# A helical minibinder against LolB

The starting design was a 66-residue helical minibinder that lay against the strands and loops of LolB, an outer-membrane lipoprotein from Niveibacterium. Every structure and binding effect here was a computed guess, presumably a sensible one, and none was measured.

Target sequence: MSRLSRFCCALSALFLAACATAPTQAPTLRAGDFAMTGRVLIRQSDRADVLRINWAHLGPADTVRLETSLGQTVAEISLTPQRAHVRLGDGREFEAADDASLAREVVGVPVPLRRFAGWLRAEPGAGATGVLYDDAGRVSAMGEAGWQLNYSGYGALEAVPGPSLIEARKEDVVVRVKIETWSRGSDE

Starting binder sequence: MSEEEEEEEIRRLLREDGIPEDDIDALLRGYREASPEDRRAYRRQGLRDIIDFYKEWERVQRRRRR

Predicted starting complex, target first:
Amino acid sequence: MSRLSRFCCALSALFLAACATAPTQAPTLRAGDFAMTGRVLIRQSDRADVLRINWAHLGPADTVRLETSLGQTVAEISLTPQRAHVRLGDGREFEAADDASLAREVVGVPVPLRRFAGWLRAEPGAGATGVLYDDAGRVSAMGEAGWQLNYSGYGALEAVPGPSLIEARKEDVVVRVKIETWSRGSDE
Amino acid sequence: MSEEEEEEEIRRLLREDGIPEDDIDALLRGYREASPEDRRAYRRQGLRDIIDFYKEWERVQRRRRR
């Protein structure tokens, strides 16, 4: 009774706690959609942070989760064409006037988050300038909205076309993304 | 361990793995400005993630340079 019963109860408690704290999110991806995981360096002048990042781009909506290296949520950002909202790891929530203002509040630098979804895919926007290509015809650099973008690590992620290293620079701000996993909805 | 001793240990570890001093200074500023909870996460796993990030970044950039 006691030994076997305590063992079963402890296992049940562990399973329940794990199930309750780890919801599975598996978005259905259509053409143009993506989900990525990776790491991001955010540096402004003499301060830098490296965080884990999860980005889901589903239709016109973006969800970006920033985490510590232990997987604790720092911020979860939700963007639609009409809304820029954040939930912080301490439970505070707020909305911002625009996505760059929201990024300034969350990570201290005014990153244009809505444009960044296209930048992660190496897709120049309508205002892109100075677009350069590598020998395989893939975007290697461009300017857009006052940012300079540099791309590398194409083909580093098995069976997924696209860059694995993205650097975005503006003034004293540097954002570097290392993509570790991609899930992309494609027309296949 | 005092905050000063923690920062010296972090700096030693980052320098030992070849991270540039300017980057170490910037990373330590982020550490000092972080919450106590985030500082603990930094010390337990964050240093390893940072070192791995820099090593991988340098490896790929070196192969793509020129």

Binder helix 2 ran along target residues 43 to 48, with salt bridges from its Asp23, Arg29 and Glu33 to LolB's Arg43, Asp46 and Arg47, respectively. Helix 4 laid Ile50, Phe53, Trp57 and Val60 across the target's strands. Between these helices, the binder touched the target loop carrying Ser69 and Leu70.

## Helix 2 at the Arg43 turn and helix 4 on the sheet

The first mutant combined Ala26Lys in helix 2 with Ala41Ser in helix 3, and its predicted affinity was lower than the starting design's. Ala26 had nestled against target Arg43, Asp46, Arg47 and Ala48, sharing a backbone hydrogen bond with Ala48. Lysine kept that bond and reached the backbone of target Gln44, but brought a positive charge near Arg43. Ser41 still touched target Leu70 and added a hydrogen bond to its backbone. Charge repulsion was a plausible cause, though the mutations were not separated.

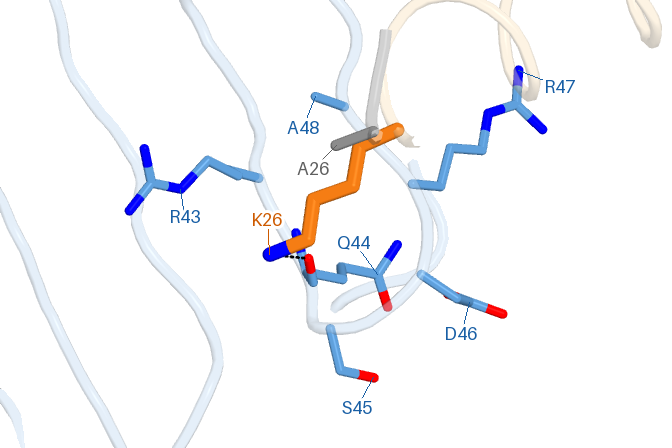
Ala26Lys beside target Arg43 through Ala48, with the old side chain gray, the new one orange and target residues blue. These views use one predicted model apiece and draw its polar contacts as dashes; only those that persist from model to model count as bonds in the text.

Val60Ile, in helix 4, gave higher predicted affinity and became the running best. Both side chains rested on target Leu165, so no new partner explained the gain. Isoleucine's extra carbon may have filled that hydrophobic contact more fully.

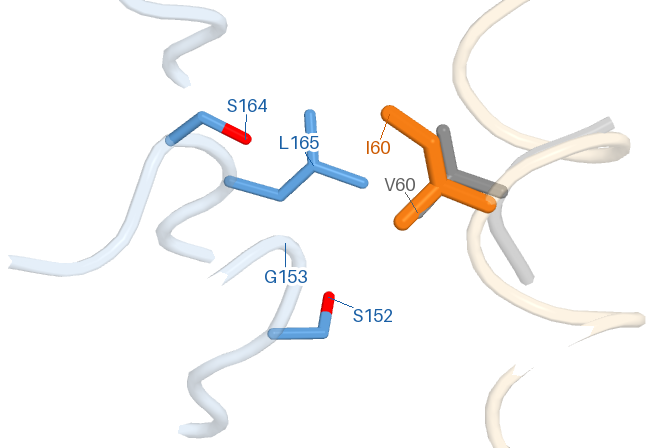
Val60Ile with target Ser152, Gly153, Ser164 and Leu165.

With Ala26Arg alone, predicted affinity was far lower, and alanine stayed. Arginine kept alanine's contacts and hydrogen-bonded to the backbone of target Ser45, while binder Asp22 lost its backbone hydrogen bond to target Arg43. Like lysine, it placed a positive charge beside Arg43, and the repulsion probably outweighed the added bond.

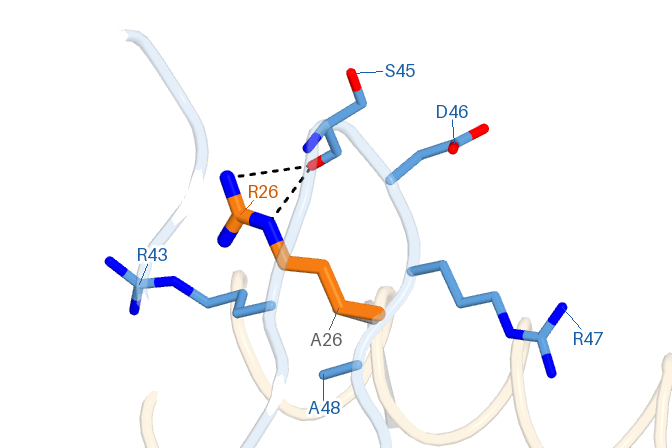
Ala26Arg with target Arg43 and Ser45 through Ala48.

## The Ala48 backbone and the Gly153 loop

Leu27His and Arg64Phe together moved predicted affinity higher, and both were carried forward. In helix 2, Leu27 had simply leaned on target Ala48, whereas histidine hydrogen-bonded to its backbone and also touched target Asp49. Near the end of helix 4, Arg64 had only grazed LolB, whereas phenylalanine lay on target Gly153, Gly155 and Ala156, small residues that can let a flat ring approach closely. Either mutation could have supplied the gain.

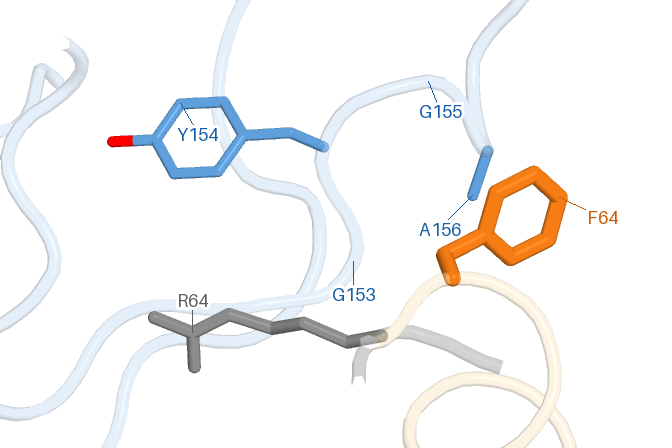
Arg64Phe with target Gly153 through Ala156, the old binder laid onto the new pose.

His27Tyr left predicted affinity far lower and was dropped. Tyrosine lost the hydrogen bond to target Ala48 and hardly reached the surface, and binder Ala26 lost its own backbone bond to Ala48. New polar contacts elsewhere did not compensate. The larger ring apparently could not fit where histidine had, loosening this part of helix 2.

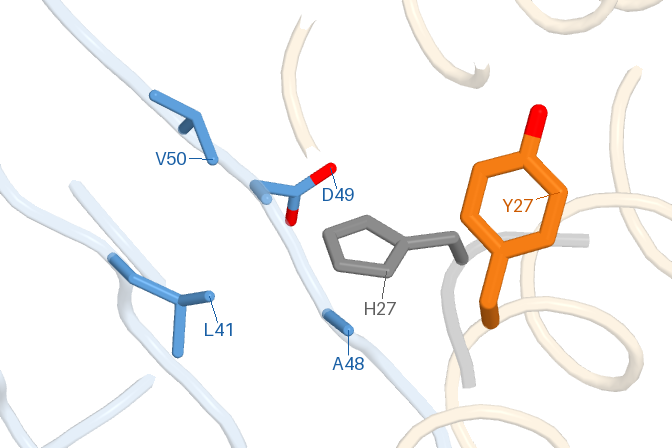
His27Tyr with target Leu41, Ala48, Asp49 and Val50.

The mutant carrying Asp23Glu and Phe64Arg had essentially unchanged predicted affinity, so the running best stood. Glu23 preserved the salt bridge to target Arg43, and binder Asp22 gained one, while Arg64 gave up the ring's contact with the Gly153 loop. Either gain and loss cancelled, or Phe64 contributed little.

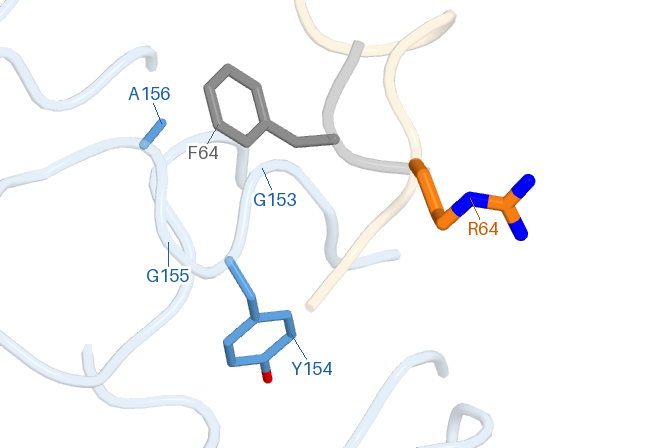
Phe64Arg with target Gly153 through Ala156.

## The Leu165 patch

Predicted affinity was lower with Ile60Ser, which was not kept. Serine still touched target Leu165, but binder Trp57 came off target Lys178, and binder Phe64 left target Gly155 and Ala156. A small polar side chain probably covered the leucine poorly and gave its helix neighbours less support.

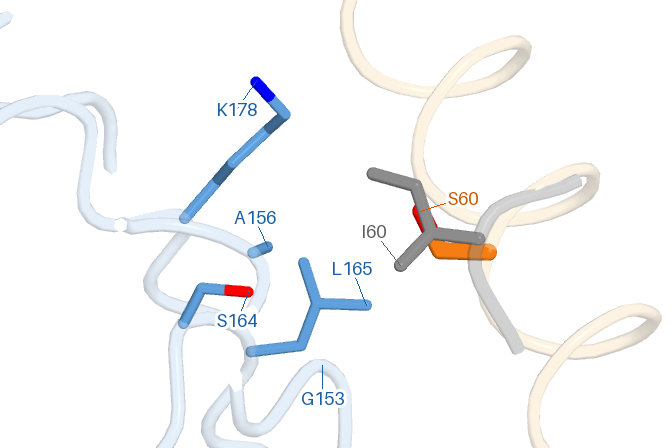
Ile60Ser with target Gly153, Ala156, Leu165 and Lys178.

Ile60Phe gave far lower predicted affinity, so isoleucine remained. The ring touched target Leu165 and extended to Lys178, while binder Trp57 lost that lysine and binder Asp49 lost a salt bridge to target Arg39. Phenylalanine may have crowded its neighbours. Taken with valine and serine, this suggested a site suited to an aliphatic side chain of isoleucine's size.

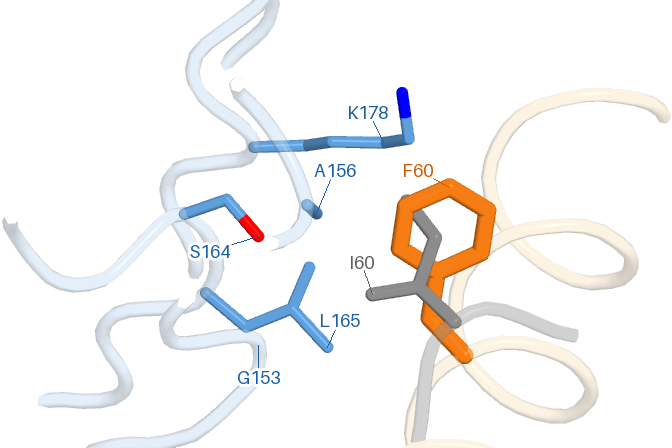
Ile60Phe with target Gly153, Ala156, Leu165 and Lys178.

## The stretch from Arg43 to Val50

Ala26Gln, His27Tyr and Ile50Ala came together in a mutant whose predicted affinity was far lower, and none was kept. The binder could not be placed reliably, leaving its new contacts unknown. The replaced residues had held target Asp46 through Val50. Tyr27 had already been costly alone, making it a likely contributor.

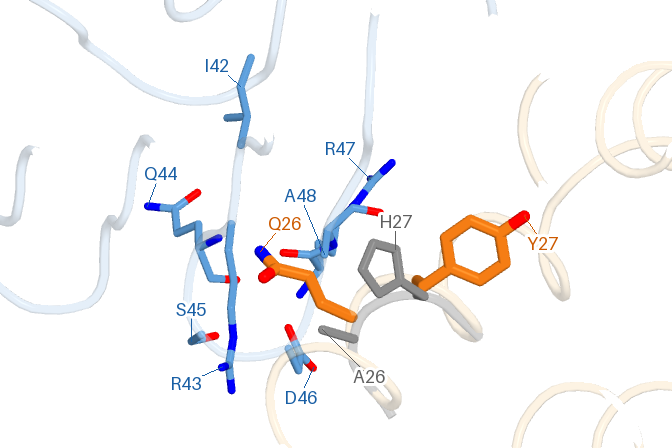
Ala26Gln and His27Tyr with target Ile42 through Ala48, the mutant laid onto the earlier design's pose.

Asp22Glu left predicted affinity about the same and was not adopted. In the running best, Asp22 only brushed target Arg43. Glutamate formed a salt bridge and a backbone hydrogen bond with it. These may have earned little because water competes for surface charges and a longer side chain costs more to hold still.

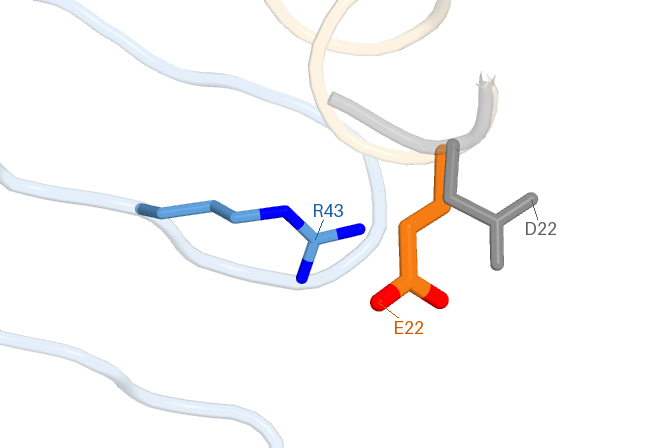
Asp22Glu with target Arg43.

With Gly30Ser, predicted affinity was higher, and this mutant became the running best. Glycine had made no lasting contact, whereas serine hydrogen-bonded to the backbone of target Ala48. It probably gave helix 2 another anchor on that strand, and replacing a flexible glycine may also have steadied the helix.

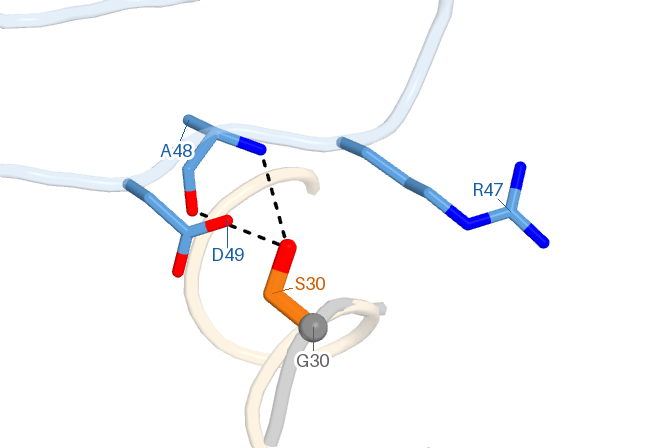
Gly30Ser with target Arg47, Ala48 and Asp49.

## The face of the sheet and its flanking loops

Phe53Asp sent predicted affinity far lower and was discarded. Phe53 had reached from helix 4 onto target Val40, Leu41 and Val50, as well as Arg39, Arg176 and Lys178. The mutant had no dependable pose. Despite its positive charges, this patch seemed to need a broad nonpolar group, which can pack on the hydrocarbon stems of arginine and lysine too.

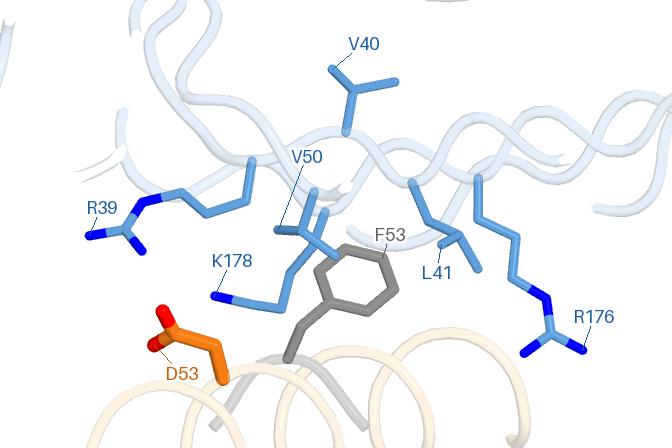
Phe53Asp with target Arg39, Leu41, Val50, Arg176 and Lys178, the mutant laid onto the earlier design's pose.

For Asp17Trp, Asp23Ala and Ala26Gln combined, predicted affinity was far lower, and the running best was retained. Position 17, in helix 1, had no stable contact before or after. Ala23 touched target Arg43 but could not form the salt bridge, Gln26 lost alanine's close fit at the turn, and binder Arg29 lost its bridge to target Asp46. A weaker hold by helix 2 was the likely cause, though no single mutation could be blamed.

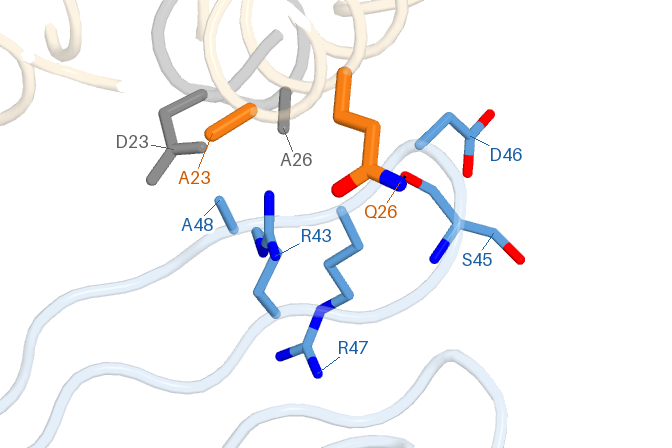
Ala26Gln and Asp23Ala with target Arg43 and Ser45 through Ala48.

His27Phe, Phe53Tyr and Phe64Ala together yielded far lower predicted affinity and were set aside. No trustworthy pose emerged to explain why. On chemical grounds, Phe27 could not make a side-chain hydrogen bond to target Ala48, Tyr53 added a hydroxyl to a closely packed site, and Ala64 removed the ring from the target's Gly153 loop. Any of these might have contributed.

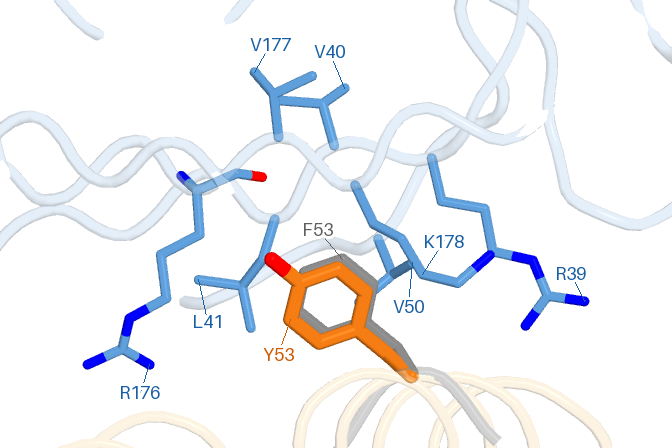
Phe53Tyr with target Arg39, Leu41, Val50, Arg176 and Lys178.

The mutant with Ala26Leu, Gln45Gly and Ile50Thr had higher predicted affinity and became the running best. Leu26 lost alanine's backbone hydrogen bond but lay against target Arg43, Asp46, Arg47 and Ala48 without adding charge. Gly45, in the loop before helix 4, largely released target Ser69 and Leu70, while Thr50 stayed on target Val50 as isoleucine had. Binder Ser30 gained a hydrogen bond to target Asp49 and binder Tyr54 settled on target Leu41, although binder Asp22 and Arg29 lost polar contacts. The gain belonged to the whole set, but it suggested that position 26 could accept bulk if it was nonpolar.

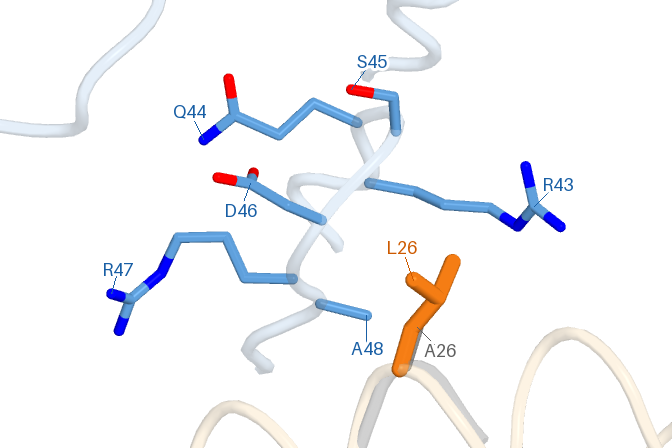
Ala26Leu with target Arg43 through Ala48.

## The whole interface

That mutant was the best overall, with a confidently modelled interface and far higher predicted affinity than the start. It carried Ala26Leu, Leu27His, Gly30Ser, Gln45Gly, Ile50Thr, Val60Ile and Arg64Phe.

Final binder sequence: MSEEEEEEEIRRLLREDGIPEDDIDLHLRSYREASPEDRRAYRRGGLRDTIDFYKEWERIQRRFRR

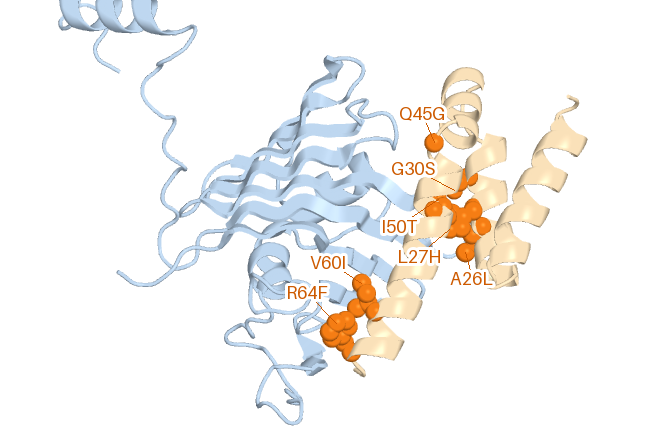
The final complex, with LolB pale blue, the binder pale orange and side chains that differ from the start as orange spheres.

On binder helix 2, the predictions favored histidine at 27 and serine at 30, both hydrogen-bonded to the backbone of target Ala48, with alanine or leucine at 26 and probably an acid at 23 facing target Arg43. On helix 4, they favored phenylalanine at 53 across the sheet and isoleucine at 60 on target Leu165. Binder Trp57 packed between them but was never varied, and the value of Phe64 remained uncertain. The predictions disfavored positive charge, and possibly glutamine, at 26, tyrosine at 27, aspartate at 53, and either a small polar residue or a bulky ring at 60.